# Mutating a minibinder against a Streptomyces Double-GTPase 2 domain-containing protein

Target sequence, possibly one domain of the protein: MDQVLPDERPRQRVRCPSCLQDLQFDERQLFLPDPRTNDLAPWDPGSEPNSMRRQDQLNRAFLKCPNDKAQPHFLPVPYLMFGRPLTIAFVGQSGTGKTHLLAAMMAEIGRGGLDSLGIRSRSVNTSQHHAFLARAVNQLEAGRVLPATRPTDFVEFTDALLITVNGETRPVAFFDIAGESLHLPGTVTEFLLGVDALIFVVDALRALRLRQLTLAREVAGVPPQSAGTADPTFTAVLDRLPREDGLCNVPTAIVLNKCDVLRFEPPIDHWLREESRPKAAPEPSEVFRESQDVYAFLTHHQATPWLRPFMECRRCTLHFVSATGMSPAVLPSANGSSGSAASATAFAGGIRPRRVLGPLLSVFQMWGLLHAHVPAPRLREV

Starting minibinder: MYPKYLRKKGDYSGLSEEEWIEIMAEFRVRNIETGLFSEPKEITEEEREAIKEELRKELFEDD

Here is the predicted structure of the unmutated complex.
């Protein structure tokens, strides 16, 4: 009789990506999609005697979360099968390009961007991954601007991958924090107490007061920045992080996004060269040098309020990134119908992402997954 | 004035060479003391001055 992997091991506490509350694996709450209707139907793994078929079914199965019975929600079973999921939250207000960055990152992973780095990845659930590809990645790769983020003042789960490095597999879950509201719910605060990494996304158009960006800001509809202020979402998150000796121990990265608007400005012209894929995991010295250059660049342009995550987190790397490689443009109306198509915006000629995996790889290094010389990060006890 | 490998003609920041050395030393000391890429280590004032001298050579002195 073949064993179900979750039944062999002590249950670790896992936070539901939908409701952010703790849950435990329960074999009686397993569901499979009906092949005809795609509706979830209860399923008993003991009803399938063939171990290979049963494992295939488990990889496609869902666990019904026992919390919040008024609004049922479901987790893919592989999310629970490989130990506690590691959580990465992207932080920044609407319009900073967080959704574009997540989509471009997932697209690069899907094209094998991690394979040559000794990192294997696969979807936690093929159907959920394909749904994310359809709503975000495929739209972005077709040159469409993704809808403006309409966050509900909550953490939003985006997608999860099974990441294998050096024979160890862990689920990695990606979340988008919508923090324009100063009054975050208690479940968001509890999520932040347990988050495994944070990626703070800085919009170059908002952070930098360069005259050469004036037109780009106007086209993008970016309001003038107040002197000495940074993203209020950064404040909301940083103020709620746990601290030891005055510093947060959560691995952190700062991403200067939309760097394409400054692609000829040093040091950005160096870092955004079209040589795009590393053939090996970045050396720690390369990550250090990029971080130093971002720090110097922001300091040079008097954007130090955007460095709060570096000042307040014990481990923080900094990265030059362009999720799309270009700004969106208003396309000429090319139609026989009026009005509604006249103001369409798109990425003319298709997107050209630059360095979108750098922040993720830095987080993996700080977690101790990629480099033997990096001290083990201070993850929560397993 | 940017560090050597980032410079263009002209001074873009209004910061002096010594101001740049202080800023970059703070970055390096912070990374060493937090242990981002190594074992954490508290930096003495003597070690801080050595870091500043390394930065001066690396960033501003001609080869």
């Amino acid at each position: 009789m073949d064993q179900v992997l979750p039944d062999e091991r002590p249950r670790q506490r896992v936070r539901c990506p939908s409701c952010l509350q703790d849950l435990q694996f329960d074999e009686r709450q397993l569901f499979l999609p009906d092949p005809r209707t795609n509706d979830l139907a209860p399923w008993d793994p003991g009803s399938e005697p063939n171990s290979m078929r049963r494992q295939d079914q488990l990889n496609r199965a869902f666990l019904k979360c026992p919390n919040d019975k008024a609004q049922p929600h479901f987790l893919p079973v592989p999310y629970l099968m490989f130990g506690r999921p590691l959580t990465i939250a992207f932080v920044g207000q609407s319009g900073t390009g967080k959704t574009h960055l997540l989509a471009a990152m997932m697209a690069e992973i899907g094209r094998g961007g991690l394979d040559s780095l000794g990192i294997r990845s696969r979807s936690v659930n093929t159907s959920q991954h394909h749904a994310f590809l359809a709503r975000a990645v495929n739209q972005l790769e077709a040159g469409r601007v993704l809808p403006a983020t309409r966050p509900t003042d909550f953490v939003e789960f985006t997608d999860a991958l099974l990441i294998t490095v050096n024979g160890e597999t862990r689920p990695v879950a990606f979340f988008d924090i919508a923090g324009e509201s100063l009054h975050l719910p208690g479940t968001v605060t509890e999520f932040l107490l347990g988050v495994d990494a944070l990626i703070f996304v800085v919009d170059a158009l908002r952070a930098l007061r360069l005259r050469q960006l004036t037109l780009a800001r106007e086209v993008a509809g970016v309001p003038p920045q107040s002197a000495g202020t940074a993203d209020p979402t950064f404040t909301a998150v940083l103020d709620r992080l746990p601290r030891e000796d005055g510093l947060c121990n959560v691995p952190t990265a700062i991403v200067l996004n939309k760097c394409d608007v400054l692609r000829f400005e040093p040091p950005i012209d160096h870092w955004l060269r079209e040589e795009s894929r590393p053939k090996a995991a970045p050396e720690p010295s390369e990550v250090f040098r990029e971080s130093q250059d971002v720090y110097a660049f922001l300091t040079h342009h008097q954007a130090t309020p955007w460095l709060r995550p570096f000042m307040e987190c014990r481990r923080c790397t900094l990265h030059f990134v362009s999720a799309t490689g270009m700004s969106p443009a208003v396309l000429p109306s090319a139609n026989g119908s009026s009005g509604s198509a006249a103001s369409a915006t798109a990425f003319a000629g298709g997107i050209r992402p630059r360095r979108v995996l750098g922040p993720l790889l830095s987080v993996f290094q700080m977690w101790g997954l990629l480099h033997a010389h990096v001290p083990a990060p201070r993850l929560r006890e397993v | 004035m940017y560090p050597k490998y980032l410079r263009k003609k002209g001074d873009y920041s209004g910061l002096s060479e010594e101001e740049w050395i202080e800023i970059m030393a703070e970055f390096r000391v912070r990374n060493i003391e937090t242990g981002l890429f190594s074992e954490p280590k508290e930096i003495t004032e003597e070690e801080r001055e050595a870091i500043k001298e390394e930065l001066r050579k690396e960033l501003f002195e001609d080869d």

All structures and outcomes here are computed predictions; no affinity is measured.

## Step 1: S13D, E26P, L36F, E39W

The starting design is the first baseline. Its loop residue Ser13 hydrogen-bonds to target His300, and Glu26 in helix 2 grazes target Tyr295 and Met311. In another loop, Leu36 rests on target Arg315, Thr317 and Met366, while Glu39 has no consistent partner. True or false: these mutations strengthen predicted binding.

Result: False; predicted binding gets much weaker, and the baseline stays. The variant cannot be placed reliably on the target. Proline may disrupt helix 2, but any of the mutations could contribute.

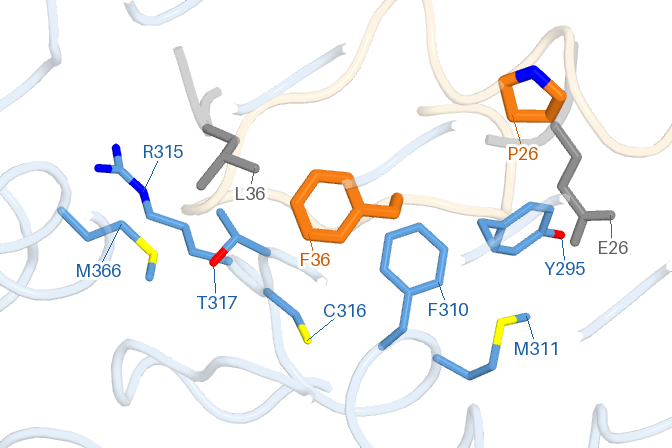
L36F and E26P, overlaid on the earlier pose near target Tyr295, Met311 and Arg315, with old side chains gray, new ones orange and target residues blue. Dashes in these pictures mark polar contacts in a single prediction; the text counts only contacts that most of the models share.

## Step 2: P3I

Pro3, in binder helix 1, has no lasting target contact. What happens to predicted binding if we go with P3I?

Result: It improves, and P3I enters the baseline. Ile3 lies against target Ala296, while binder Tyr2 gains contact with target Phe297 and a backbone hydrogen bond to Asp293. The larger hydrophobic side chain probably helps seat helix 1.

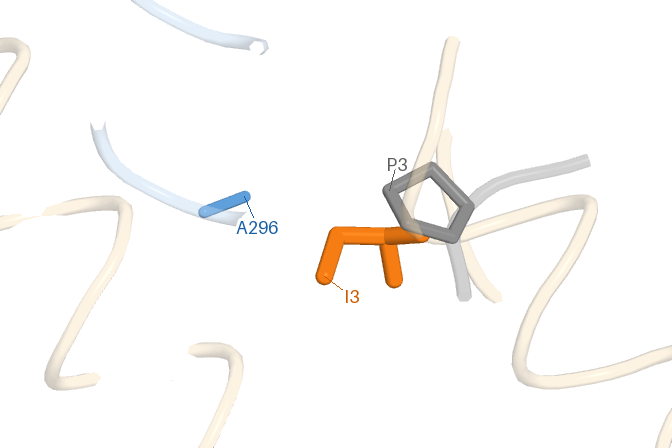
P3I beside target Ala296.

## Step 3: Y2V, M24E

Binder Tyr2 nestles among target Pro266, Pro267, Ala296, Phe297 and His300. Met24, in helix 2, covers target Gln292, Tyr295 and Ala296. Do these mutations make the modelled binder stickier?

Result: No, it is predicted to be far less sticky, and both are dropped. Val2 reaches only target Pro267 and Asp293. Glu24 hydrogen-bonds to target Gln292 but leaves Tyr295 and Ala296. Lost hydrophobic coverage at either position could be responsible.

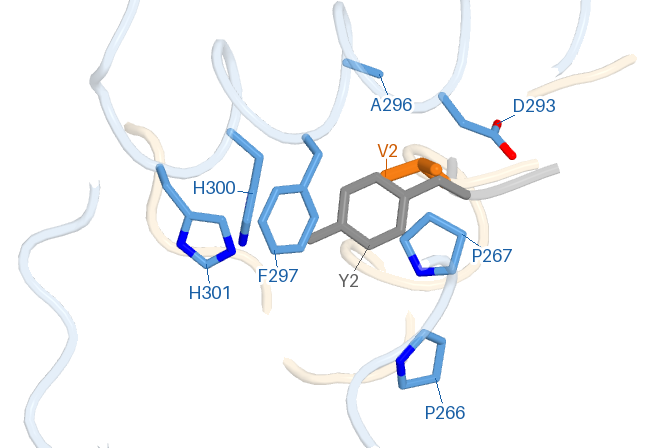
Y2V among target Pro266, Pro267, Phe297 and His300.

## Step 4: D11E, E26R

Binder Asp11, in a loop, only brushes target His300, as Glu26 does Tyr295 and Met311. Relative to the baseline, is this variant a tighter or looser binder in the prediction?

Result: Neither; predicted affinity is about the same, so the baseline stands. Glu11 and Arg26 remain marginal, which may explain why even a charge reversal is tolerated.

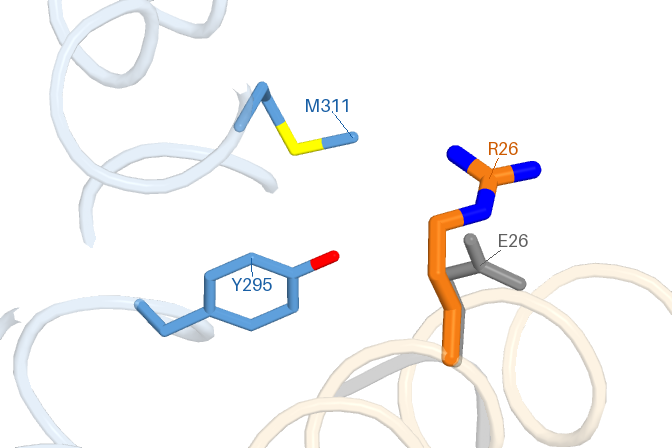
E26R near target Tyr295 and Met311.

## Step 5: L6Y, D11E, F27I, R28V

Binder Leu6, in helix 1, leans on target His300, which Asp11 skims. In helix 2, Phe27 sits against target Ser291, Gln292, Tyr295 and Phe310, and Arg28 hydrogen-bonds to Gln292. If these mutations were made, would predicted binding suffer?

Result: Yes, it would suffer, and none is kept. Tyr6 and Glu11 hydrogen-bond to target His301 and His300 respectively, Ile27 keeps the same neighbours, and Val28 trades the Gln292 bond for contact with Phe288. However, the binder moves, and its Trp20 leaves target His300. Smaller helix 2 side chains may fit less snugly, though no mutation is tested alone.

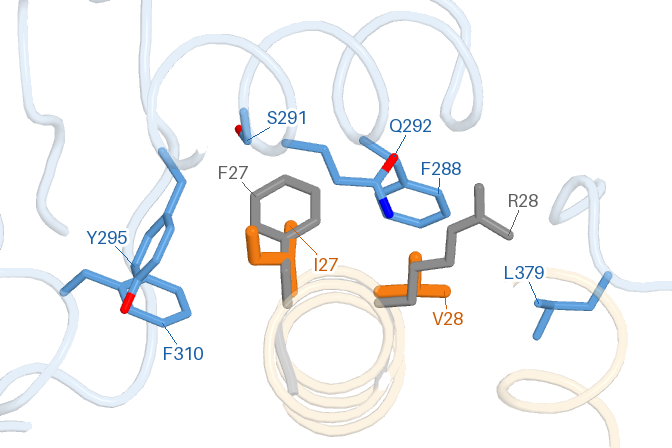
F27I and R28V near target Phe288, Gln292 and Tyr295, with the old binder overlaid on the new pose.

## Step 6: Y2Q, M24D

Binder Tyr2 spans the target patch from Pro266 to His300, and Met24 lies over target Gln292, Tyr295 and Ala296. True or false: this pair strengthens predicted binding.

Result: False; predicted binding is much weaker, and the baseline is unchanged. Gln2 merely grazes target His270, Asp24 hardly reaches Gln292 and Ala296, and binder Ile3 loses Ala296. Smaller polar side chains seem ill suited to this largely nonpolar surface, but the two effects remain entangled.

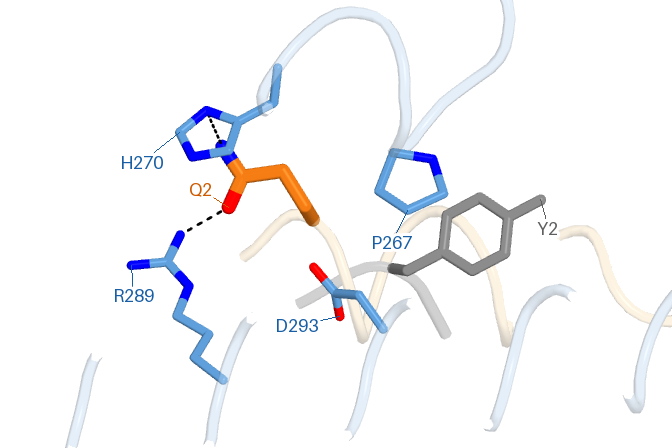
Y2Q near target Pro267, His270 and Asp293, with the old binder overlaid on the new pose.

## Step 7: R28Y, R30K

In binder helix 2, Arg28 hydrogen-bonds to target Gln292. Arg30 touches target Leu247 and bonds to the backbone of Phe310, Met311 and Cys313. What happens to predicted binding with R28Y and R30K?

Result: It improves, and both join the baseline. Tyr28 settles against target Phe288 and Gln292. Lys30 keeps the bonds to Phe310 and Cys313 and lies alongside Arg314. Aromatic packing, a better-fitting positive side chain, or both could explain the gain.

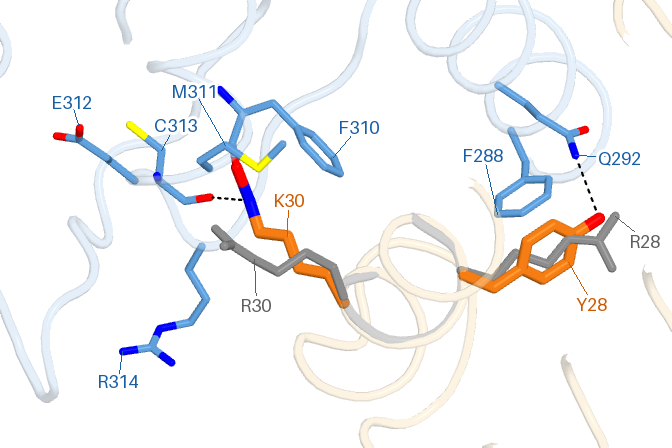
R30K and R28Y with target Phe288, Gln292, Phe310 and Cys313.

## Step 8: K30F

Binder Lys30 donates hydrogen bonds to the backbone of target Phe310 and Cys313. Does K30F make the modelled binder stickier?

Result: No, it is predicted to be less sticky, so Lys30 stays. Phe30 contacts target Leu247 and Phe310, but its ring cannot supply those bonds. The target's backbone carbonyls here appear to favor a donor over extra hydrophobic bulk.

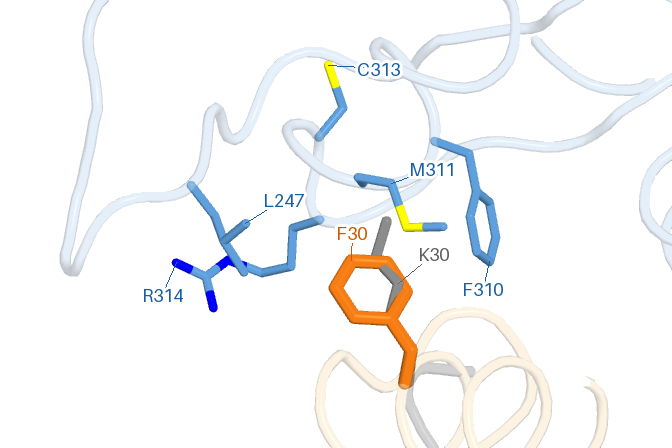
K30F near target Leu247, Phe310 and Cys313.

## Step 9: D11G

Binder Asp11 has only a glancing contact with target His300. Is the D11G variant predicted to bind more tightly or more loosely than the baseline?

Result: Neither; predicted affinity roughly matches, and Asp11 is retained. Gly11 has no consistent contact, and binder Met24 slips off target Ala296 at no evident cost. The side chain at position 11 probably contributes little.

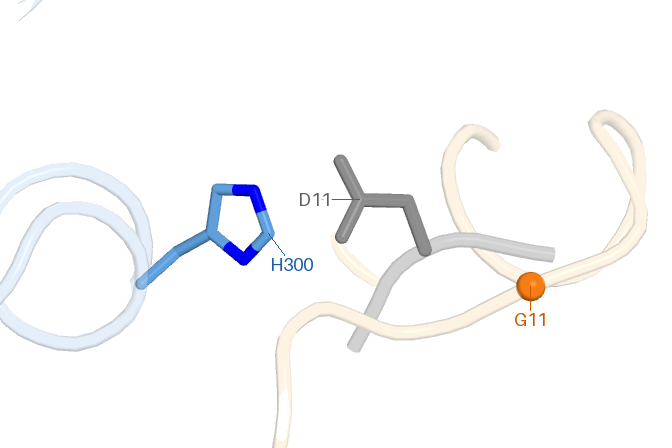
D11G near target His300.

## Step 10: K30R, L36V

Binder Lys30 bonds to the backbone of target Phe310 and Cys313, while Leu36 covers target Arg315, Thr317 and Met366. If both mutations were made, would predicted binding suffer?

Result: Yes, it would, and the baseline holds. Arg30 bonds to the backbone of target Met311 instead, and the shorter Val36 reaches only Arg315. Either the altered bonding or the reduced hydrophobic reach may account for the loss.

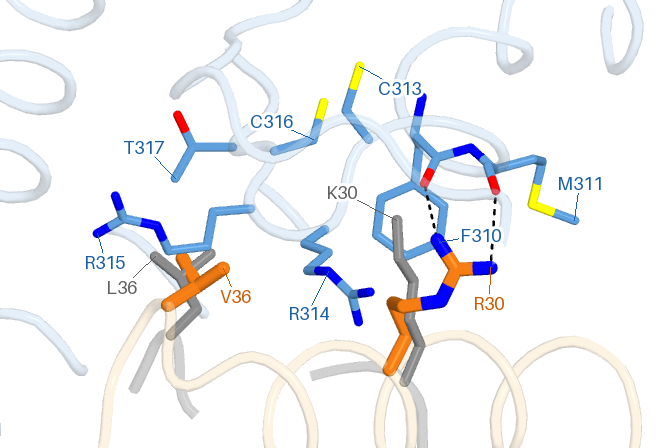
K30R and L36V with target Phe310, Met311, Arg315 and Thr317.

## Step 11: Y2Q, K30L

Binder Tyr2 fills its patch and now also hydrogen-bonds to target His301. Lys30 holds the target backbone at Phe310 and Cys313. True or false: these mutations strengthen predicted binding.

Result: False; predicted binding falls sharply, and neither is adopted. Gln2 finds no stable partner, and Leu30 touches target Tyr295, Phe310 and Met311 without hydrogen bonding. The binder repositions, and its Ile3, Tyr5 and Leu6 lose their contacts. This suggests that Tyr2 anchors helix 1, although K30L may share the blame.

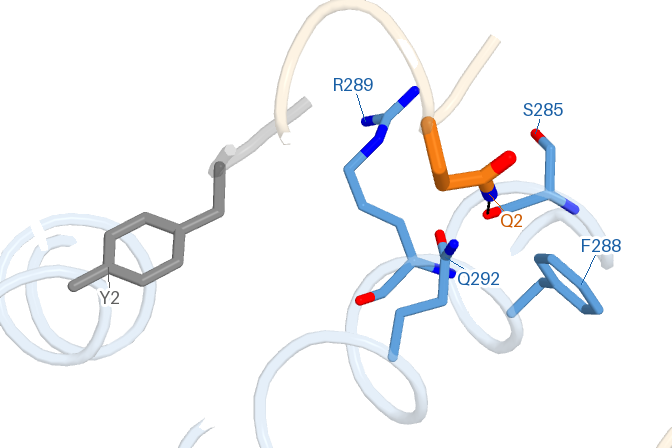
Y2Q near target Phe288, Arg289 and Gln292, with the old binder overlaid on the new pose.

## Step 12: F27L

Binder Phe27 is surrounded by target Phe288, Ser291, Gln292, Tyr295 and Phe310. What happens to predicted binding if we go with F27L?

Result: It gets much weaker, so Phe27 stays. Leu27 retains these neighbours except Ser291, while binder Trp20 loses target His300 and Tyr2 loses its bond to His301. Hydrophobicity alone seems insufficient: this aromatic pocket probably needs a ring's size and flat shape.

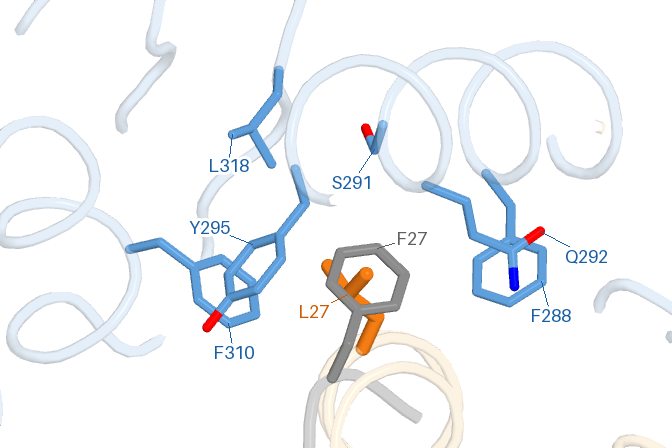
F27L among target Phe288, Ser291, Tyr295 and Phe310.

## Step 13: F27Q

Binder Phe27 lies between the target's Phe288, Tyr295 and Phe310 rings, also touching Ser291 and Gln292. Does F27Q make the modelled binder stickier?

Result: No, it is predicted to be far less sticky, and the mutation is discarded. Gln27 keeps only target Tyr295 and Phe310, and binder Trp20 again leaves His300. A polar amide likely fills the pocket poorly and is costly to bury.

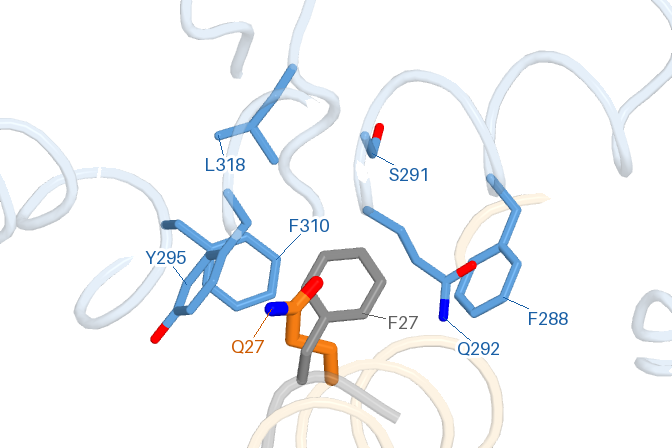
F27Q among target Phe288, Tyr295 and Phe310.

## Step 14: K9L

Lys9, in binder helix 1, has no regular target partner. Relative to the baseline, is K9L predicted to be tighter or looser?

Result: Neither; predicted affinity is about level, and Lys9 remains. Leu9 also fails to engage the target, so its hydrophobic surface presumably has nothing to cover.

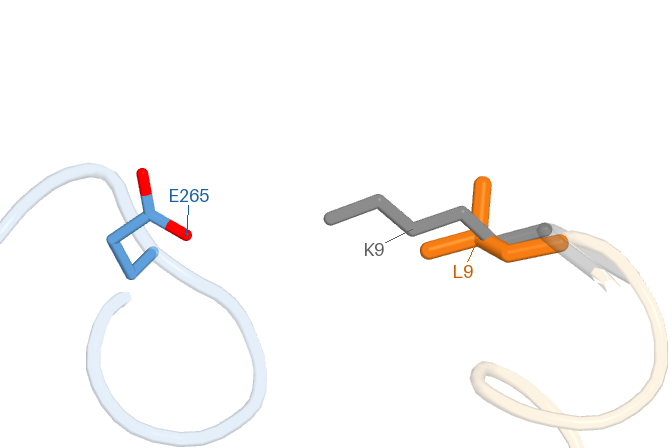
K9L near target Glu265.

## Step 15: Y12F, S13G, L15K, E26D

In the binder loop after helix 1, Tyr12 brushes target His300, Ser13 hydrogen-bonds to that residue's backbone, and Leu15 skims Thr299. Binder Glu26 grazes target Tyr295. If these mutations were made, would predicted binding suffer?

Result: No, it would actually improve, and all four enter the baseline. Each new residue touches the target only lightly, and the Ser13 bond is gone, so contacts do not explain the gain. Glycine might ease the loop's shape, but no single mutation can be credited.

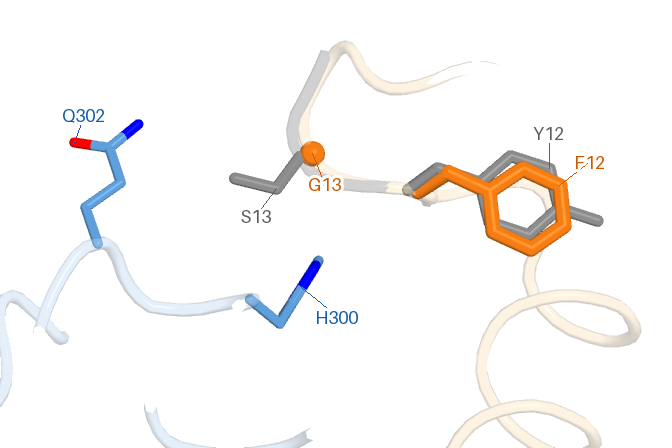
S13G and Y12F near target His300 and Gln302.

## Step 16: Y5R, F12M, F37H, E54S

Binder Tyr5, in helix 1, rests on target Pro266, and Phe12 grazes His300. The binder's loop residue Phe37 covers target Pro284, Val287 and Phe288, while Glu54 in helix 3 meets Leu379. True or false: these mutations strengthen predicted binding.

Result: False; predicted binding is essentially unchanged, so the baseline stays. Arg5 keeps target Pro266 and adds a salt bridge to Asp269, whereas His37 retains only Pro284. Met12 and Ser54 keep their predecessors' partners. A gain and a loss may cancel.

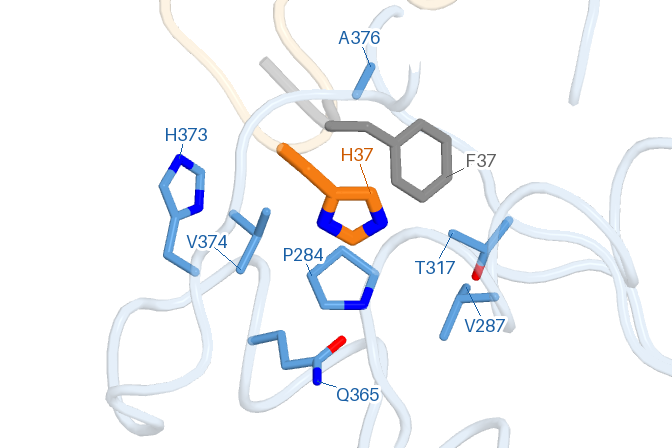
F37H near target Pro284 and Val287.

## The final design

The best design comes from step 15 and carries P3I, Y12F, S13G, L15K, E26D, R28Y and R30K. It is predicted to bind far better than the start, with a confidently modelled interface.

Final sequence: MYIKYLRKKGDFGGKSEEEWIEIMADFYVKNIETGLFSEPKEITEEEREAIKEELRKELFEDD

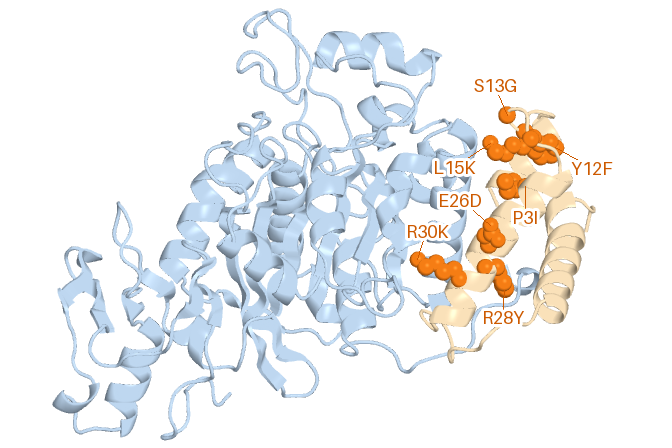
The final complex, with the target pale blue, the binder pale orange and side chains that differ from the start as orange spheres.

## What this target wants

The predictions favor hydrophobic and aromatic side chains along the target helix that includes Phe288, Tyr295 and His300. The clearest case is binder Phe27, in the pocket bounded by target Phe288, Tyr295 and Phe310. Binder Ile3 helps beside target Ala296. Tyr2 near target Pro266 and Phe297 and Met24 over Gln292 and Tyr295 also look important, though neither is mutated alone.

At binder position 30, the predictions favor a hydrogen-bond donor for the target backbone at Phe310 and Cys313, with Lys30 and Tyr28 the best pairing tried. Binder Trp20, Leu36 and Phe37 add hydrophobic coverage whose individual value is untested, while positions 9 and 11 appear tolerant.

The predictions argue against losing the ring at position 27, making position 30 hydrophobic, or placing smaller or polar residues at positions 2 and 24. Proline within helix 2 and a shorter side chain at position 36 also merit caution, though each appears only alongside other mutations.